Side-chain replacements in a minibinder against an archaeal EFTu-like domain

The target sequence comes from a translation elongation factor EFTu-like domain-containing protein of unclassified Archaea: MGEFLIQSPFADGDEMVLQGIVQSGTVYIGTRLKLIGVEAAVISIEQFNKKISSASQGMNVGLRIKRVKDAEHLSDKIVEF

The starting design is a 91-residue minibinder: SYSQAGAQKAYFQRVMEKKYPNDSERKKREMVDRLSEEFERKYEEKRREFERLSRGKSEAEQEAIAQKLNQELVREYNEIFARVVAEVAAQ

Co-folded model of the target and the binder:
Amino acid sequence: MGEFLIQSPFADGDEMVLQGIVQSGTVYIGTRLKLIGVEAAVISIEQFNKKISSASQGMNVGLRIKRVKDAEHLSDKIVEF
Amino acid sequence: SYSQAGAQKAYFQRVMEKKYPNDSERKKREMVDRLSEEFERKYEEKRREFERLSRGKSEAEQEAIAQKLNQELVREYNEIFARVVAEVAAQ
């Protein structure tokens, strides 16, 4: 259980990266983010151009997911996982 | 392709519009440009340090180095924000 503050969604083909800061908990690959009206599984966690296995509270990382519609509405939202 | 610097600039643009809706477009643009430059400079310092420290290390060691450098960068983030806003406001 945790929260992730989305700073910016960034489209990348049929995927996108949610750059943001882990507010609580720990995100792992496969963690499901409860977005607005949809869930999305984390495909990879990215920092300094390296894929890492987890991100804990306070870390600023990119969470790669399958692209979702109307992603601009996610900006500045805190989502649960 | 994904760029942390690009994503951060987009975030700064939205923050300036929300926090300073009555400031001139010129001042907001200058704040965003300065924040983006300072963040990108610091980010690149940490990225180069990550490459240097992680060379020849195991995956677990590389992840620990990335996490430590990430924590340092996040700590400096608020300081960069406060300084740049104050400097532009003093103009």

The site spans several target strands and loops. The binder's first helix and preceding loop meet target Q7, S8, F10 and Q19. Its second helix covers target F48, and its third runs from the target's K50–S53 loop to M59 and N60. All structures and binding effects described here are computed, not measured. Each candidate is made from the parent, the best design so far, and compared with it.

The first candidate carries Q71R, at a third-helix position with no stable target contact. Predicted binding is essentially unchanged, and the parent stays. The arginine hydrogen-bonds to target S56 and the Q57 backbone, gains perhaps offset by the cost of ordering a flexible side chain.

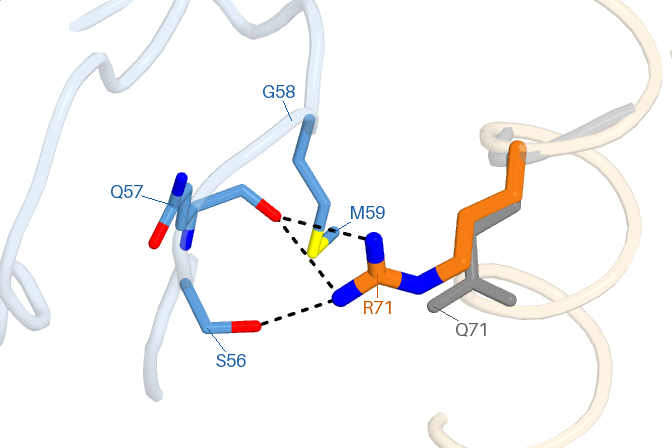
Q71R near target S56, Q57 and M59, with the old side chain gray, the new one orange and target residues blue. Dashes in these pictures mark polar contacts in a single prediction; only those that persist from model to model count as bonds in the text.

Q8E replaces a first-helix glutamine that hydrogen-bonds to target Q19. The modelled interface deteriorates sharply. The glutamate only grazes target N60, and binder Q4 loses its bond to that residue. Glutamate cannot donate a side-chain hydrogen bond, which may disrupt this network of amides.

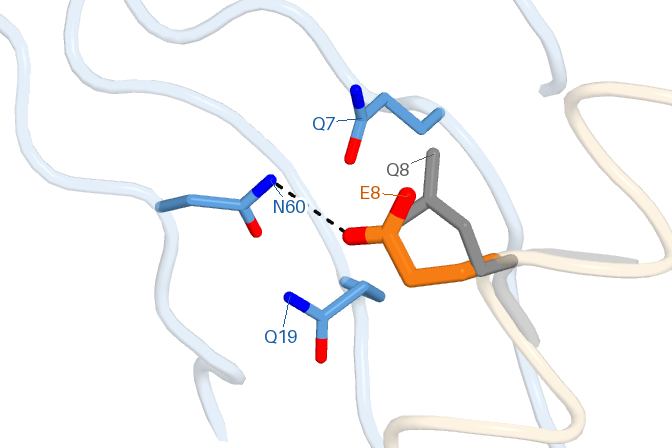
Q8E with target Q7, Q19 and N60.

Y77R changes a third-helix tyrosine in marginal contact with target Q7. It is predicted to diminish binding. The arginine brushes target Q7, I21 and N60, while binder Q8 switches its bond from target Q19 to Q7, suggesting that the new charge disturbs neighbouring polar contacts.

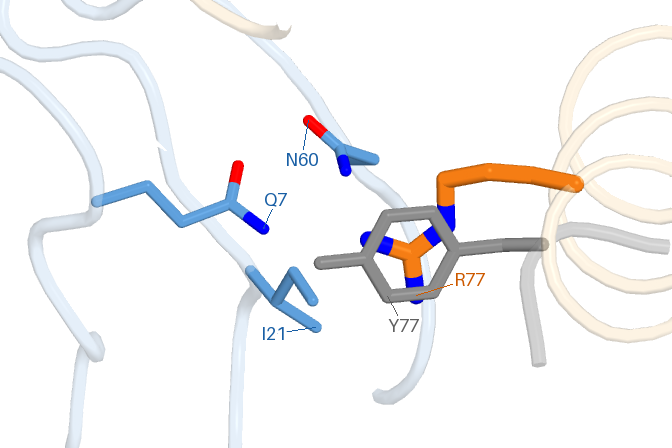
Y77R with target Q7, I21 and N60.

Q8R puts arginine in place of the glutamine bonded to target Q19. Predicted binding falls steeply. The binder cannot be placed reliably, so contacts offer no explanation, although both charged replacements suggest that a neutral amide suits this position.

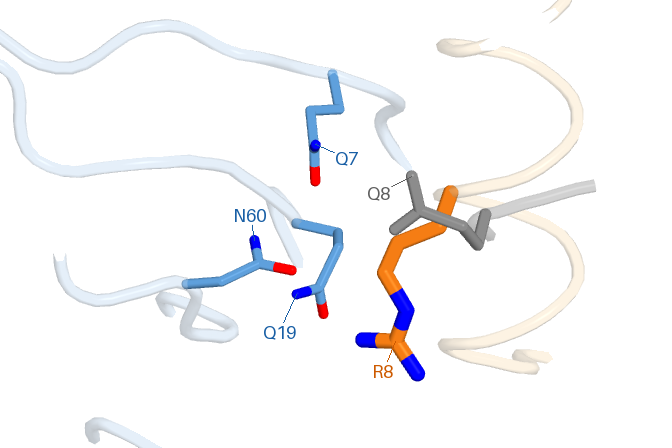
Q8R with target Q7, Q19 and N60.

Q67F/N70P alters two third-helix residues lying against target M59, of which N70 also bonds to target Q47 and the N60 backbone. The modelled interface deteriorates severely, and the binder's placement becomes uncertain. Proline probably distorts the helix, but the bulky phenylalanine may also contribute.

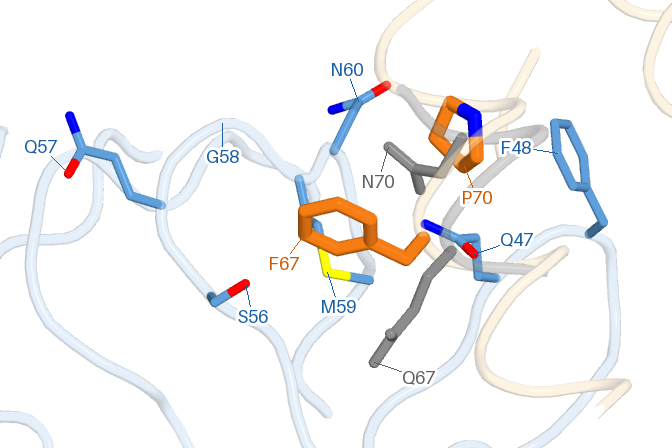
Q67F/N70P with target Q47, M59 and N60.

In Y2H/Y11L, the first tyrosine sits in a loop touching target F10, V17 and G62 and bonding to Q19, while the second, in the first helix, meets target Q7 and S8. The pair is predicted to diminish binding greatly. No dependable arrangement emerges, possibly because too much aromatic surface is lost.

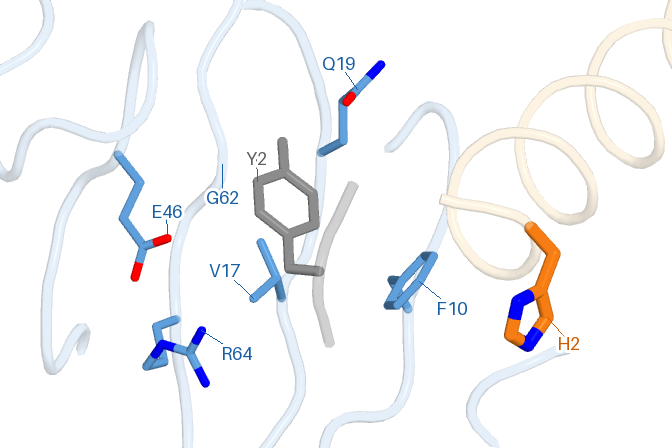
Y2H laid onto the parent's pose, with target F10, V17, Q19 and G62.

G6Q/N70S/Q71R changes first-helix G6 and third-helix Q71, neither in stable contact, and the asparagine that meets target Q47, M59 and N60. The modelled interface improves, and this candidate becomes the parent. Binder Q6 grazes target F10, and S70 keeps the M59 contact and N60 backbone bond but not the Q47 bond. Binder R71 engages target S56, Q57 and M59, while V74 gains target I21 and Q67 bonds to the target S54 backbone. The smaller serine may let the helix settle closer. Since Q71R alone makes little difference, the gain appears to need at least one other replacement.

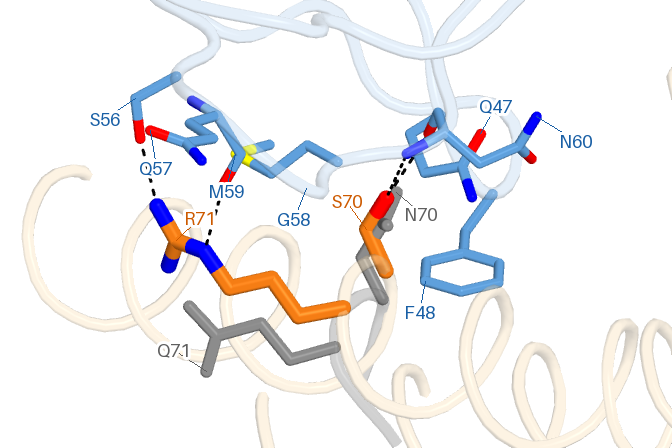
N70S/Q71R with target Q47, S56, Q57, M59 and N60.

A10E/K18A replaces a first-helix alanine lightly touching target S8 and a lysine salt-bridged to target D76. Predicted binding declines. Binder E10 only skims target S8 and P9, and A18 makes no lasting contact. Either the lost charge pair or the added acid could be responsible.

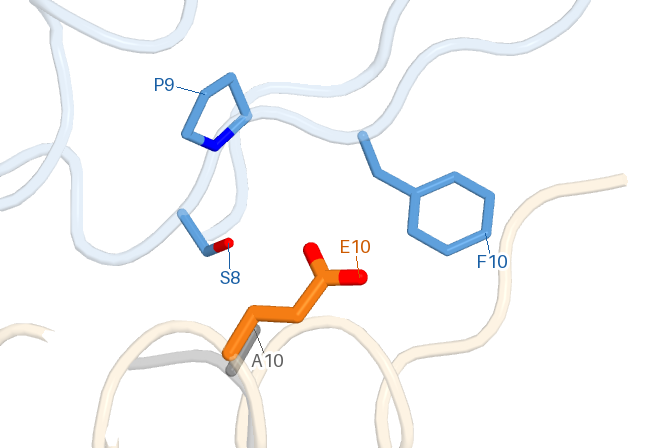
A10E with target S8, P9 and F10.

V74E changes the third-helix valine resting against target I21 and N60. The modelled interface deteriorates. The glutamate bonds to target N60 and binder S70 bonds to target Q47, but holding a charge against nonpolar I21 probably costs more than these bonds return.

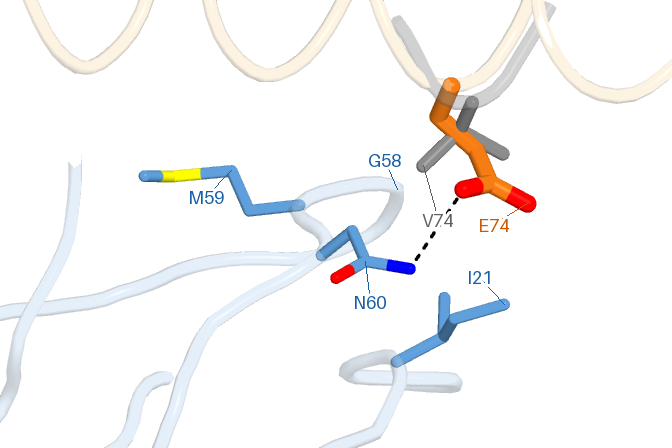
V74E with target I21 and N60.

Y11F/R47E alters the tyrosine now contacting target Q7 and D76 and a second-helix arginine lying against target F48. A large loss of binding is predicted. Binder F11 retains only target Q7, E47 trades target F48 for a bond to N49, and Q4 loses its bond to target N60. Reduced coverage at either patch could explain the loss.

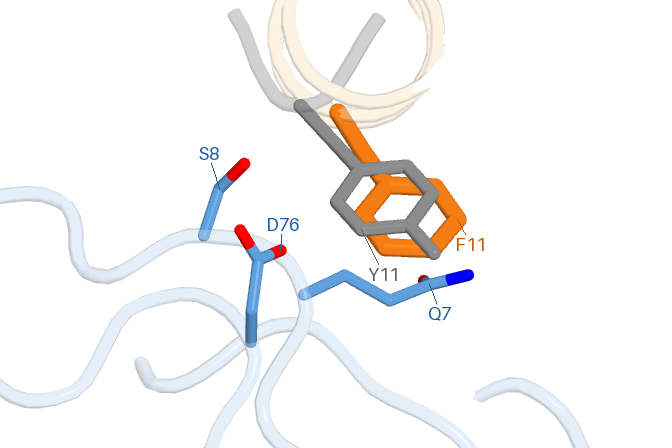
Y11F with target Q7, S8 and D76.

K18H/V74I replaces the lysine paired with target D76 and the valine beside target I21 and N60. The modelled interface deteriorates markedly. The salt bridge disappears, while isoleucine keeps valine's partners. Crowding by the extra methyl group is possible, but its effect is not isolated.

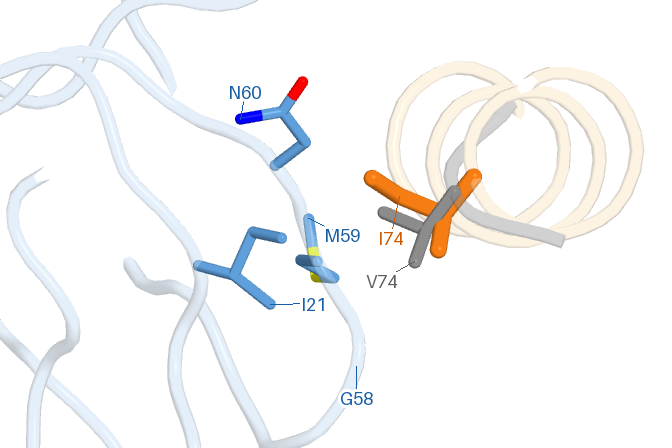
V74I, from K18H/V74I, with target I21 and N60.

Q62K/V74I combines the same valine replacement with a change to the third-helix glutamine bonded to target K50. It is predicted to diminish binding. Binder I74 again meets target I21 and N60, while K62 puts a positive charge beside target K50, which loses its salt bridge to binder E59. Repulsion is a plausible contributor.

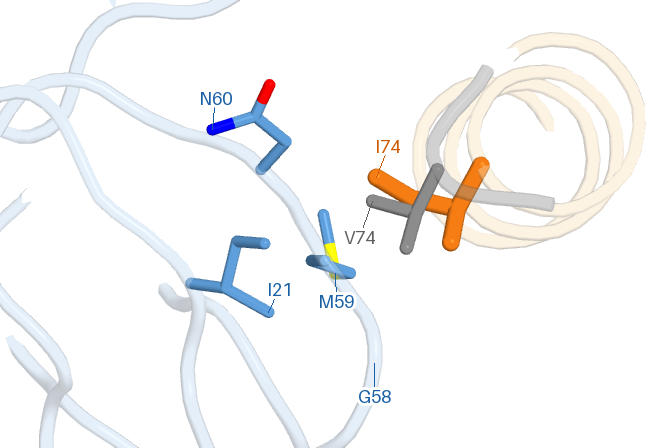
V74I, from Q62K/V74I, with target I21 and N60.

Y11R/R71Q exchanges the tyrosine against target Q7 and D76 and the arginine engaging target S56, Q57 and M59. Predicted binding drops substantially. Binder R11 keeps only target Q7, and Q71 holds the target Q57 backbone and touches G58 but loses S56 and M59. Both sets of lost contacts may matter.

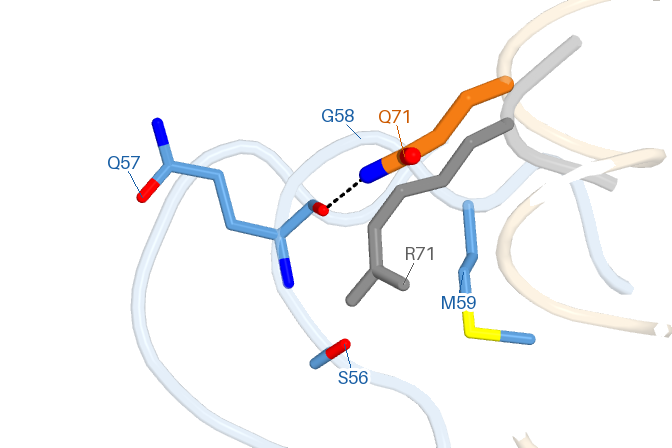
R71Q with target S56, Q57, G58 and M59.

E63A/S70N/V74A spans the third helix, where E63 meets target I52 and bonds to S53, S70 meets target M59 and N60, and V74 meets target I21 and N60. The modelled interface deteriorates greatly. Binder N70 regains its bond to target Q47, but A63 only brushes target S53 and S54, and A74 has no stable partner. The shortened side chains probably leave the helix poorly anchored.

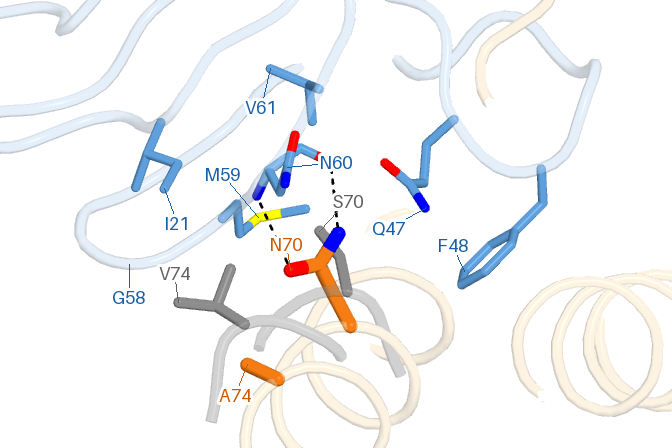
S70N/V74A with target I21, Q47, M59 and N60.

Q67A shortens a third-helix glutamine that bonds to target S54 and lies against M59. It is predicted to boost binding and is carried forward. Alanine keeps the M59 contact, binder Y2 and S70 bond to target Q19 and Q47 respectively, and binder R71 reaches target G58. A closer overall fit seems to outweigh the lost S54 bonds.

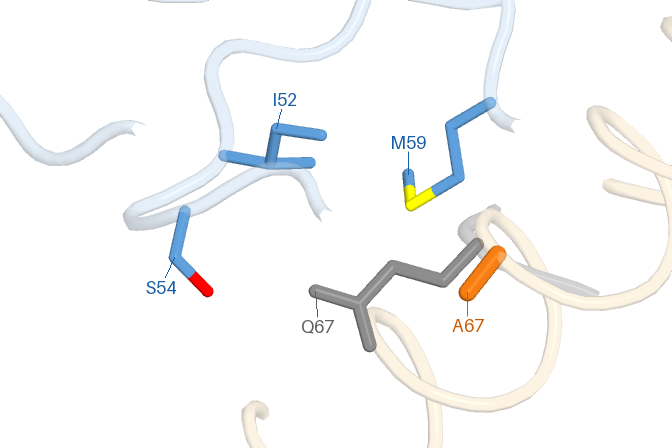
Q67A with target I52, S54 and M59.

A67I enlarges that alanine beside target M59. Predicted binding falls sharply. Isoleucine still touches M59, but target Q19 loses its packing with binder Y2 and its bond to binder Q8. The branched side chain may shift the whole binder, consistent with alanine also outperforming glutamine.

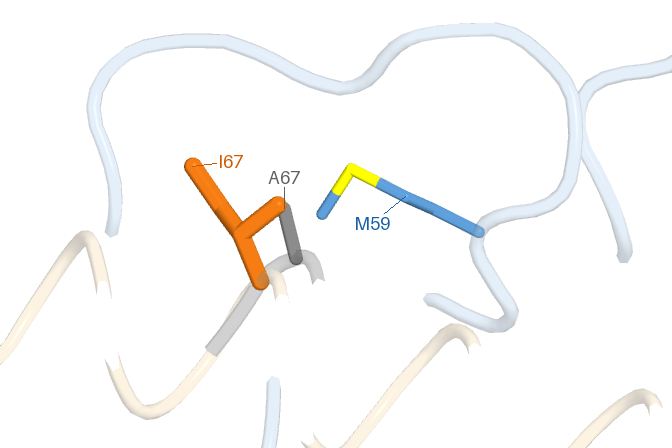
A67I with target M59.

Y2I/F50Q replaces the tyrosine contacting target F10, V17, Q19 and G62 and a second-helix phenylalanine against target F48 and K50. The modelled interface deteriorates severely. Binder I2 retains only target F10, Q50 retains only target F48, and Q8 loses its bond to target Q19. New bonds from binder R14 to target Q7 and D76 apparently cannot make up for the two rings.

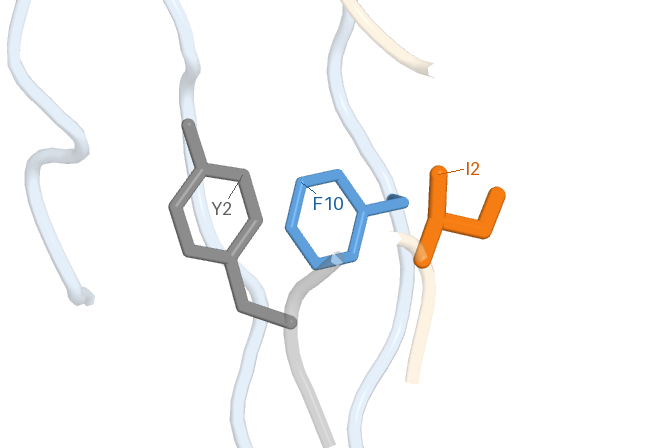
Y2I with target F10, the parent binder laid onto the new pose.

D23Y/Y77M changes a loop aspartate without stable target contact and the tyrosine grazing target Q7. The pair is predicted to boost binding and becomes the parent. Neither new residue holds a target contact. Binder Q4 gains a backbone hydrogen bond with target Q19, while binder K18 leaves target D76 for the vicinity of positively charged K77. These contacts do not clearly explain the gain.

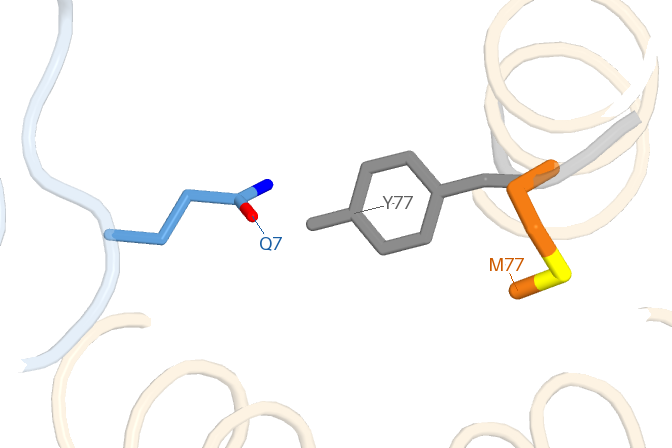
Y77M with target Q7.

F50R/E63F alters the phenylalanine against target F48 and K50 and the glutamate that meets target I52 and bonds to S53. A steep decline in binding is predicted. Binder R50 keeps both partners and bonds to the target Q47 backbone, but F63 moves to target M59, and the salt bridge from binder E59 to target K50 breaks. A looser hold on this target loop is a likely cause.

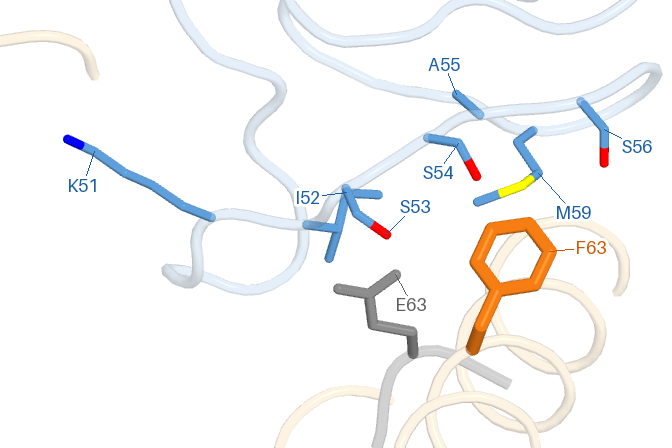
E63F with target I52, S53 and M59.

The best design overall carries G6Q/D23Y/Q67A/N70S/Q71R/Y77M. Its interface is modelled with confidence, and it is predicted to bind far better than the starting design.

Its sequence is: SYSQAQAQKAYFQRVMEKKYPNYSERKKREMVDRLSEEFERKYEEKRREFERLSRGKSEAEQEAIAAKLSRELVREMNEIFARVVAEVAAQ

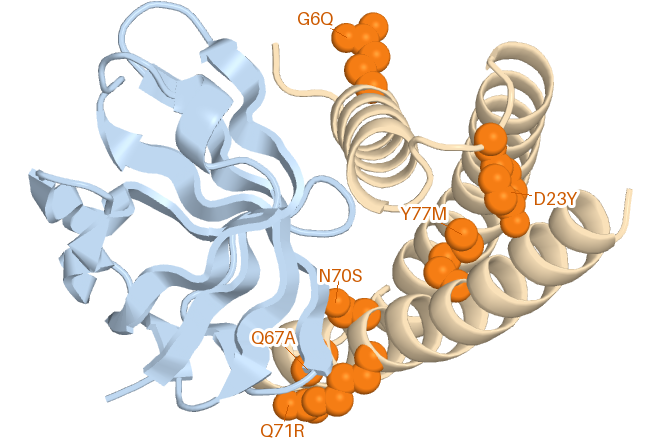
The whole final complex, with the target pale blue, the binder pale orange and side chains that differ from the start as orange spheres.

Against this target, the predictions favor a neutral amide at binder position 8 for target Q19, a small alanine at 67 against target M59, and a compact, nonpolar valine at 74 beside target I21. Single replacements support each of these. Evidence from combined replacements favors tyrosine at 2 over target F10 and V17, tyrosine at 11 against target Q7 and D76, and phenylalanine at 50 on target F48. It also favors binder E59, Q62 and E63 as polar partners for target K50 and S53, and binder S70 and R71, introduced together with Q6, along target S56–N60.

The predictions disfavor charge at binder positions 8 and 74, arginine at 77 and bulk at 67, and probably also proline at 70 and a positive charge beside target K50. The salt bridge from binder K18 appears dispensable in the best design. Overall, they favor a close fit that preserves the contacts around target Q19 and N60 over simply adding hydrogen bonds.